# Mutating a minibinder against a Moraxella adhesin-like protein

The starting design is a 65-residue minibinder with two helices and many charged side chains. Modelling finds no settled way for it to sit on its target, the surface-adhesin protein E-like domain-containing protein from Moraxella.

Starting design: DRERREREQHNRETQEEIEALEELLEFVENFLGSRGLDPKISARLEAIAQRLKRRLKRLKENDPP

Target: MKKLMLASLLLISSQMTMAADWALVGTGMAGKKISIDNDSIQGYYFNGYDKDKYYVTAWVKYNYPKLQTIPSGKSKGKKYKEDRSFWYADCLNNKHNIGEIHYYSVSGAVVHSEKYYVSTSSSDSWERIIPDTVGEKITERMCAIYQLKQSYKK

Predicted starting complex, target first:
Amino acid sequence: MKKLMLASLLLISSQMTMAADWALVGTGMAGKKISIDNDSIQGYYFNGYDKDKYYVTAWVKYNYPKLQTIPSGKSKGKKYKEDRSFWYADCLNNKHNIGEIHYYSVSGAVVHSEKYYVSTSSSDSWERIIPDTVGEKITERMCAIYQLKQSYKK
Amino acid sequence: DRERREREQHNRETQEEIEALEELLEFVENFLGSRGLDPKISARLEAIAQRLKRRLKRLKENDPP
């Protein structure tokens, strides 16, 4: 009985190894906490023939110290305390864009979502990373962690 | 009193950010000391190390205790 239960627990644990790895990037005004999911950091080529032209994606999480309210649209009035956004960074050209934002209630339910077009053929239409902004902190972390991951791969 | 607690919380959070960046910078610099490193990878990691150093300098200057 104990050996069978232990084997079952090990199998369940192995299936759950895909958990996010949220790491602190920084804090914003009024105690807003900014985190990046290290396990979500991935790289892609804009052009399959030029491997020096790549972008990095990652999930970014904002945790608010105070309850927030969706201000307009179909979800107006819904409450959230966390949002998660899907970031694109061109580390070589210092560009970024956000492709998705999902807003979470305190119970962990998604109460609102936004989706934006992001070109993956080039970063020409992406936003320039502005110095001394949250965007710079986030993209610096994305680019550093991606490069470290690639370095350990050889 | 509330303002003091908020200032102290902010200082702790800034220190956590500094420590996370210092740990990341240490990993980057340790890897740069590796043998057989691809020159493109080395150049990218050196650029990253310089960006992290500038970020750390700004954090330490812009939020003194």

Every structure here, and every gain, loss or lack of change, is computed rather than measured. Each step mutates the baseline, the best design so far, and is judged against it. Mutations are always in the binder, and target residues are identified as such.

## Step 1: E16F and R55Y

This pair is predicted to diminish binding. Each helix trades a charge for an aromatic ring, but neither version has a reliable placement, so contacts cannot explain the loss.

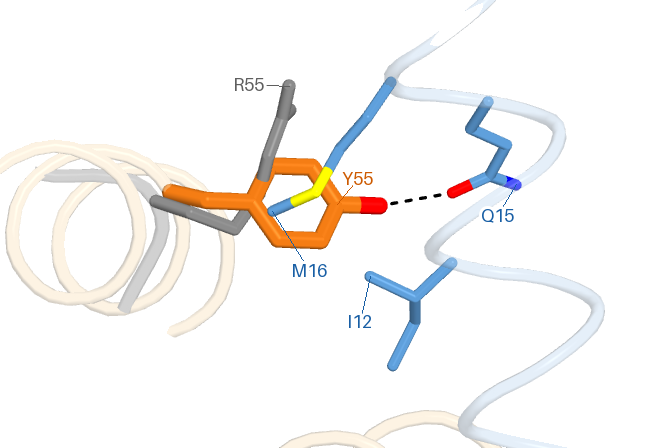
R55Y with target I12, Q15 and M16, the old binder laid onto the new pose; close-ups show old side chains in gray, new ones in orange and target residues in blue. Only one of the repeated predictions is pictured each time, with dashes for its possible hydrogen bonds; a bond that most other predictions lack is treated as absent in the text.

## Step 2: E13L

Predicted binding is essentially unchanged by E13L. Removing this charge from helix 1 leaves the binder's position uncertain, and the mutation is not kept.

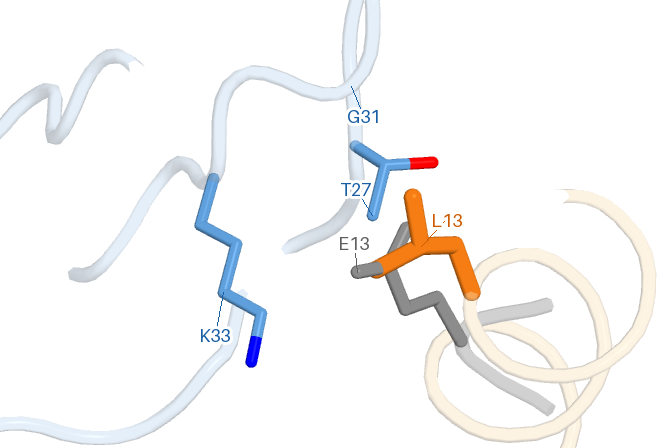
E13L with target T27, G31 and K33.

## Step 3: L24I and R58Q

These mutations are expected to hurt. One moves a side-chain branch closer to the backbone of helix 1, and the other removes a positive charge from helix 2. There is still no dependable interface to interpret.

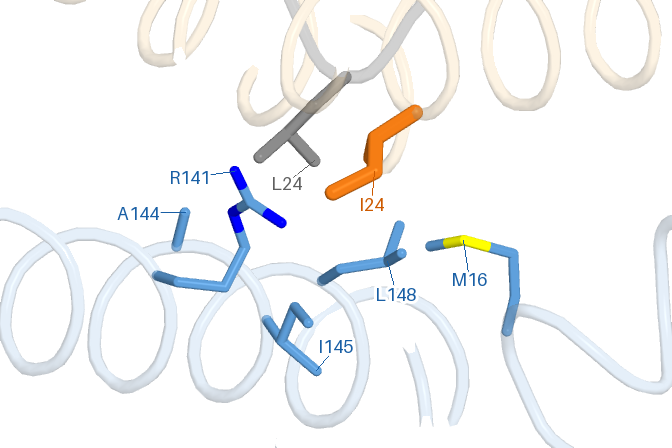
L24I with target M16, R141, A144, I145 and L148.

## Step 4: L45N and R51T

The result is a predicted loss, again without a settled pose. Asparagine and threonine favor helices less than the residues they replace, so helix 2 may be destabilized.

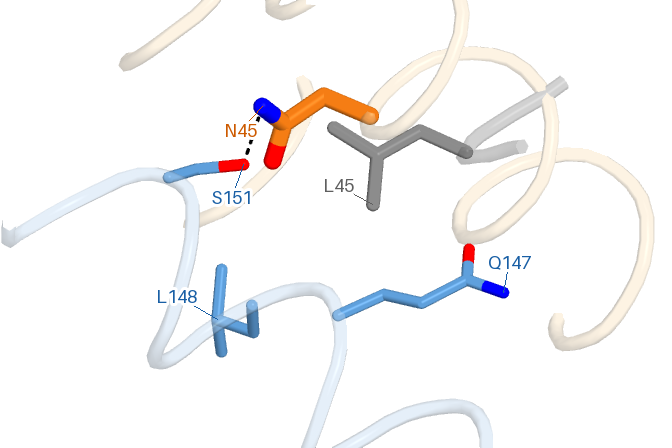
L45N with target Q147, L148 and S151.

## Step 5: F27L, V28I and I41T

Together these are predicted to boost binding, and the binder now takes up a defined position. On helix 1, L27 grazes target L148, while I28 lightly contacts target A144 and L148. On helix 2, T41 makes a hydrogen bond to target Q147.

Aliphatic side chains plausibly suit this nonpolar patch of target helix, and threonine offers a hydroxyl near its polar edge. This step cannot divide the credit among the mutations. All three enter the baseline.

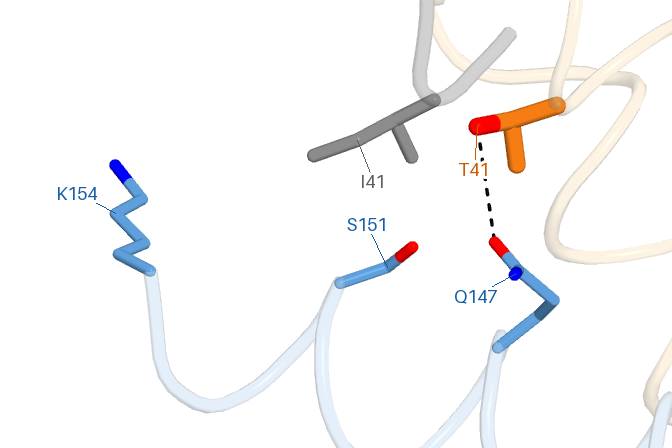
I41T with target Q147, S151 and K154.

## Step 6: E16F, E23F and L24M

Predicted binding is sharply reduced. In the baseline, E16 forms a salt bridge with target K33, L24 rests against target R141 and I145, and E23 has no lasting partner. The mutant loses its defined placement, perhaps because the salt bridge and the leucine's fit are disturbed together.

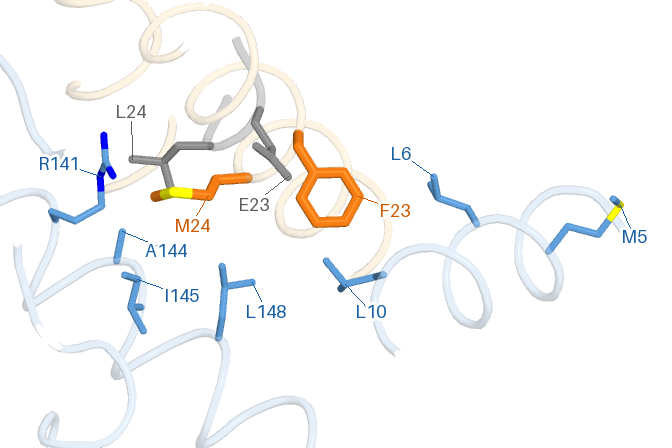
L24M and E23F with target residues including M5, R141, I145 and L148.

## Step 7: L24D and L27I

This pair brings a large predicted loss, and the pose becomes uncertain. L27 has only a glancing contact with target L148 to lose, whereas L24 lies against target I145 and R141. A short, charged aspartate probably cannot replace that nonpolar packing, even beside an arginine.

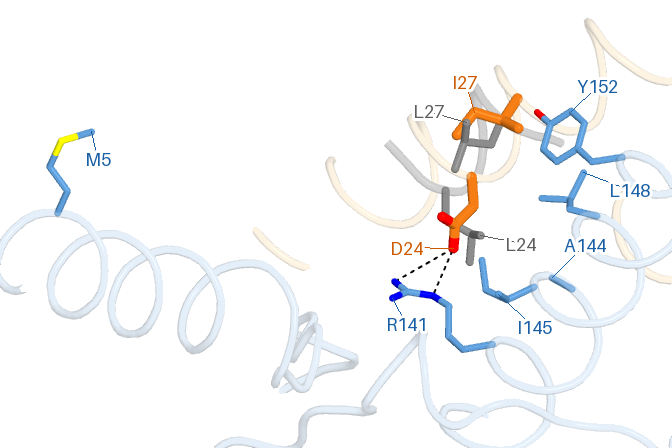
L24D and L27I with target residues including R141, I145, L148 and Y152.

## Step 8: L21W and R55H

The combination is expected to hurt. L21 has no consistent target contact, but R55 leans on target K137 and pairs with target E140. Histidine is shorter and mostly uncharged, and tryptophan adds considerable bulk. Either could explain why the mutant no longer docks reliably.

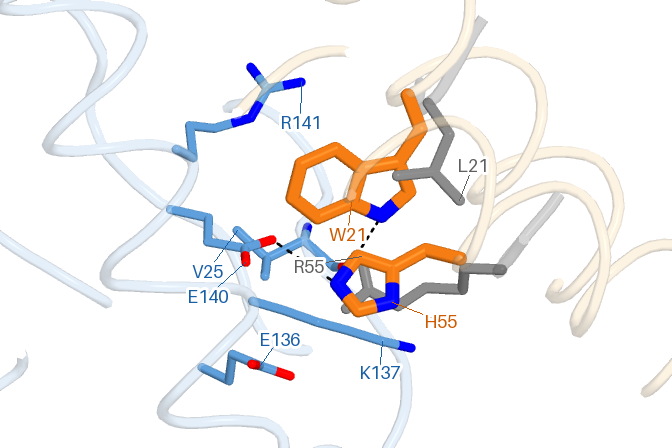
R55H and L21W with target V25, E136, K137, E140 and R141.

## Step 9: E13L

On the current baseline, E13L again leaves predicted binding about the same. E13 only brushes target T27 and G31, whereas leucine packs against both and against target K33. Added contact does not necessarily make a better design, and E13 stays.

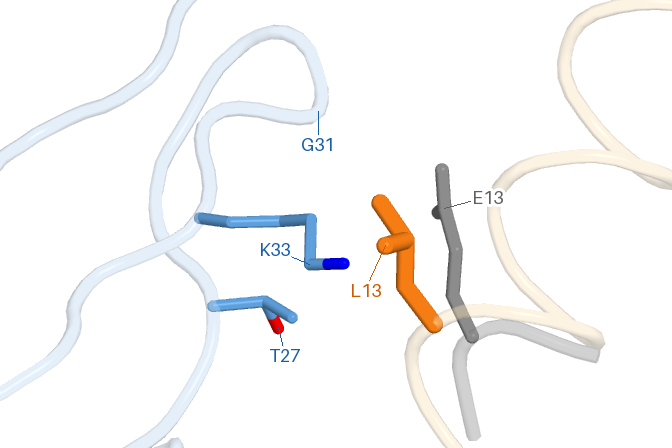
E13L with target T27, G31 and K33.

## Step 10: E17R, A20E and E26D

These helix 1 mutations are predicted to diminish binding greatly. In the baseline, E17 lies against target G26 and forms a salt bridge with target K137. A20 sits against target L24 and has a backbone hydrogen bond to target R141, while binder E26 has no regular partner.

The mutant has no clear placement. Arginine may repel the target's lysine, and glutamate may crowd the space that alanine occupies.

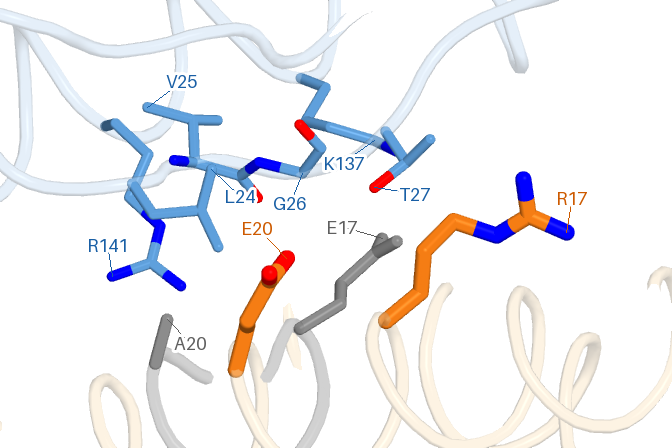
A20E and E17R with target L24, V25, G26, T27, K137 and R141.

## Step 11: I28V

Restoring the original valine gives a predicted loss. Isoleucine reaches both A144 and L148 of the target, while valine, one carbon smaller, reaches only L148. Binder L45 also loses its packing against target A144, and a new salt bridge from binder D38 to target K154 does not compensate.

Because this reversal isolates position 28, it suggests that V28I contributes to the predicted gain in step 5.

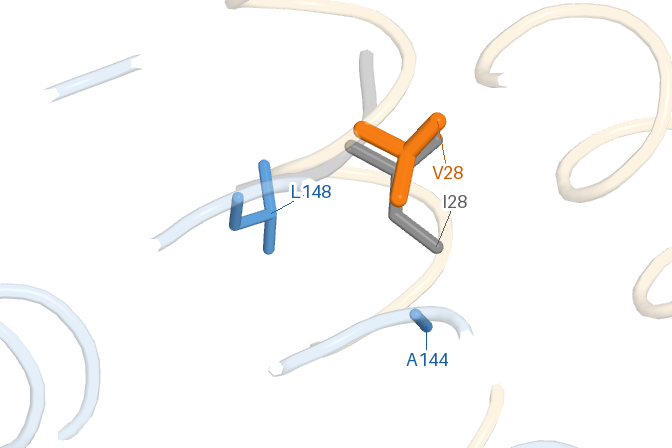
I28V with target A144 and L148.

## Step 12: E23W and E26R

Predicted binding is reduced, and the binder's position becomes unclear. Neither glutamate steadily touches the target in the baseline, so direct contacts do not explain this. The shift toward positive charge might be unfavorable near the target's basic residues.

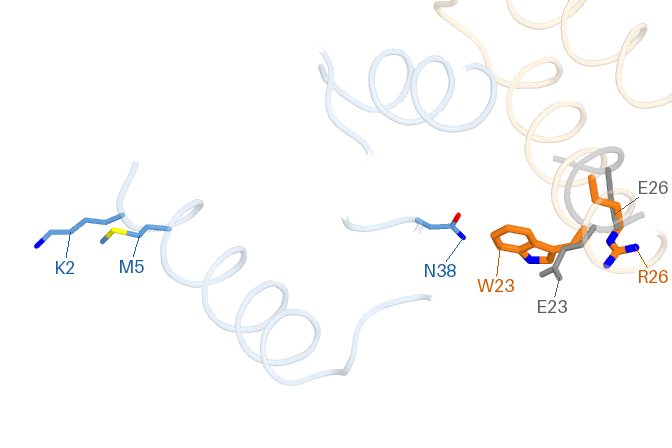
E23W and E26R with target K2, M5 and N38.

## Step 13: E23D and E26D

Shortening the same two side chains is predicted to be neutral. Neither holds a target contact before or after, and both keep their negative charge. Binder L45 loses its packing against target A144 here too, so that contact alone probably does not account for step 11. The baseline keeps its glutamates.

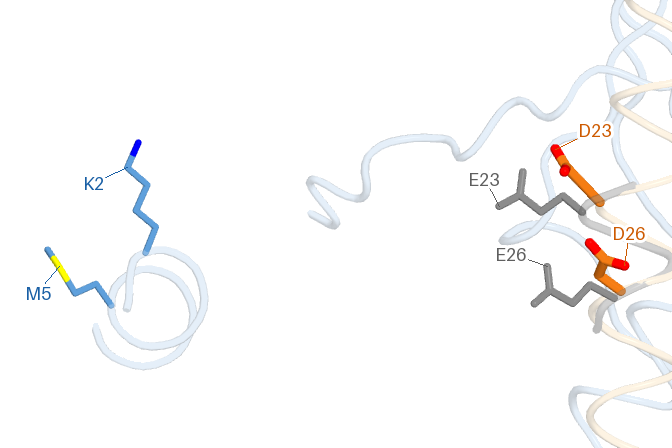
E23D and E26D with target K2 and M5.

## Step 14: E23Y and L27Y

The two tyrosines are expected to hurt badly. They replace an unpartnered glutamate and a leucine that skims target L148, and no reliable pose remains. The starting design also has a ring at position 27 and lacks a settled pose, hinting that bulk fits poorly there, although E23Y could equally be responsible.

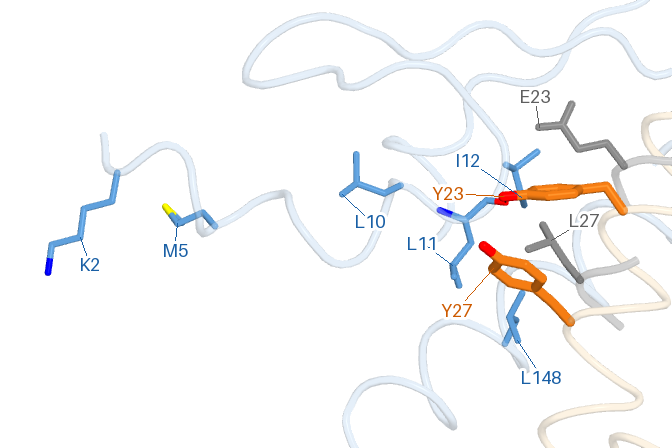
L27Y and E23Y with target residues including K2, M5, L10 and L148.

## Step 15: E23K, L52E and R55D

A large predicted loss follows, with no defined docking. R55D turns the salt-bridge partner of target E140 into a like charge, and L52E puts another acid where leucine lightly touches that same residue. Repulsion is a likely cause, though the charge reversal at the unpartnered E23 may add to it.

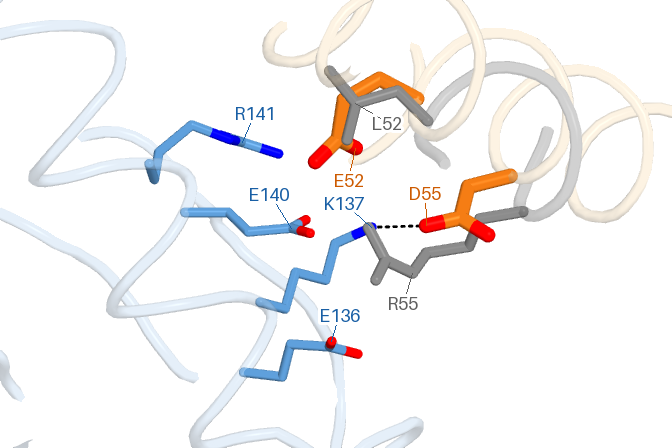
R55D and L52E with target E136, K137, E140 and R141.

## Step 16: R44F

This single mutation on helix 2 is predicted to boost binding greatly. Arginine makes only marginal contact with target Y54, L92 and Q147. Phenylalanine settles against target C91, C143 and Q147.

The cysteines offer a largely nonpolar surface, which probably suits a flat hydrophobic ring better than a flexible, charged side chain that is costly to remove from water. F44 joins the baseline.

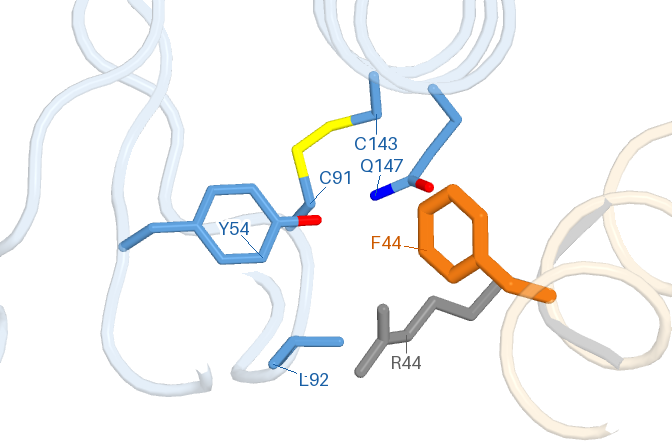
R44F with target Y54, C91, L92, C143 and Q147.

## Step 17: E16L and E17D

Predicted binding is improved. Position 16 gives up its salt bridge with target K33, and the leucine packs against target strand residues L24 and T27. Position 17 leaves target G26 and K137, and the shorter aspartate hydrogen-bonds to both the backbone and side chain of target T27. Elsewhere, binder A20 gains contact with target V25, and binder R55 stops leaning on target K137.

Exposed salt bridges often contribute little, so a closer fit to the strand may outweigh them. Neither mutation is tested alone, and both are kept.

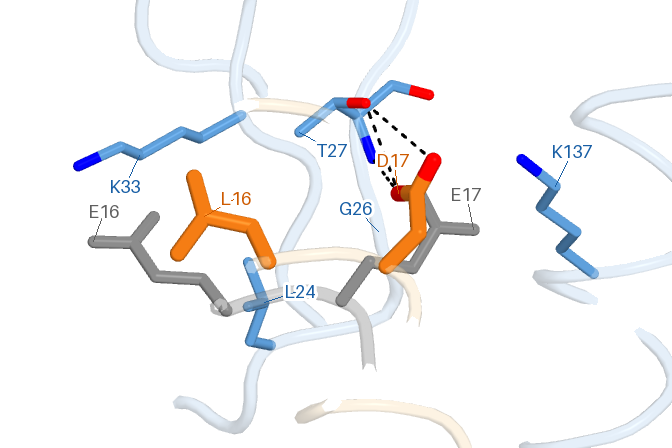
E17D and E16L with target L24, G26, T27, K33 and K137.

## The resulting design

The best design carries E16L, E17D, F27L, V28I, I41T and R44F. It shows a large predicted gain over the start and has a confidently modelled interface.

Final design: DRERREREQHNRETQLDIEALEELLELIENFLGSRGLDPKTSAFLEAIAQRLKRRLKRLKENDPP

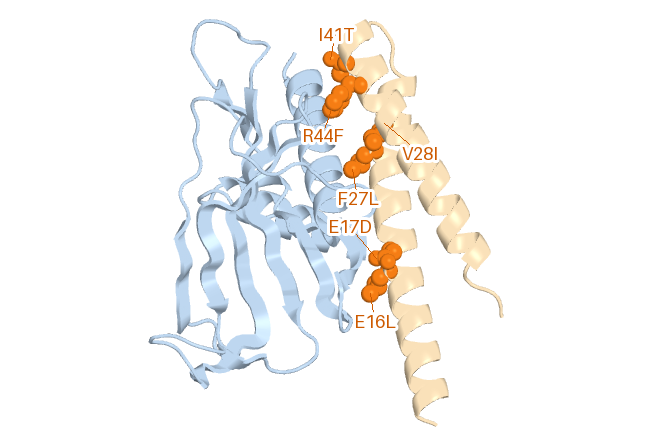
The final complex, with the target in pale blue, the binder in pale orange and side chains that differ from the start as orange spheres.

## What this target wants from a binder

The predictions favor a nonpolar core laid along the target's helix. The clearest evidence supports an aromatic ring at binder position 44, against target C91, C143 and Q147, and isoleucine over valine at 28, against target A144. Binder L45 and I48 also cover that alanine, while binder L24 meets target R141 and I145, and F31 meets target L148, S151 and Y152. These latter roles are seen in the model but not tested individually.

Along the target's strand, the favored combination is leucine at binder position 16, a short hydrogen-bond acceptor at 17 and a small residue at 20. Complementary charges complete the interface. Binder R51 and R55 pair with target E140, R55 also with target E136, and R58 with target D132. Binder E23, unpartnered earlier, pairs with target R141 in the final model.

The predictions argue against acids at binder positions 20, 24, 52 and 55, a positive charge at 17, large rings at 16, 23 and 27, and removing the negative charge at 23. These warnings come from combined mutations, so each is less certain than the preferences at 28 and 44.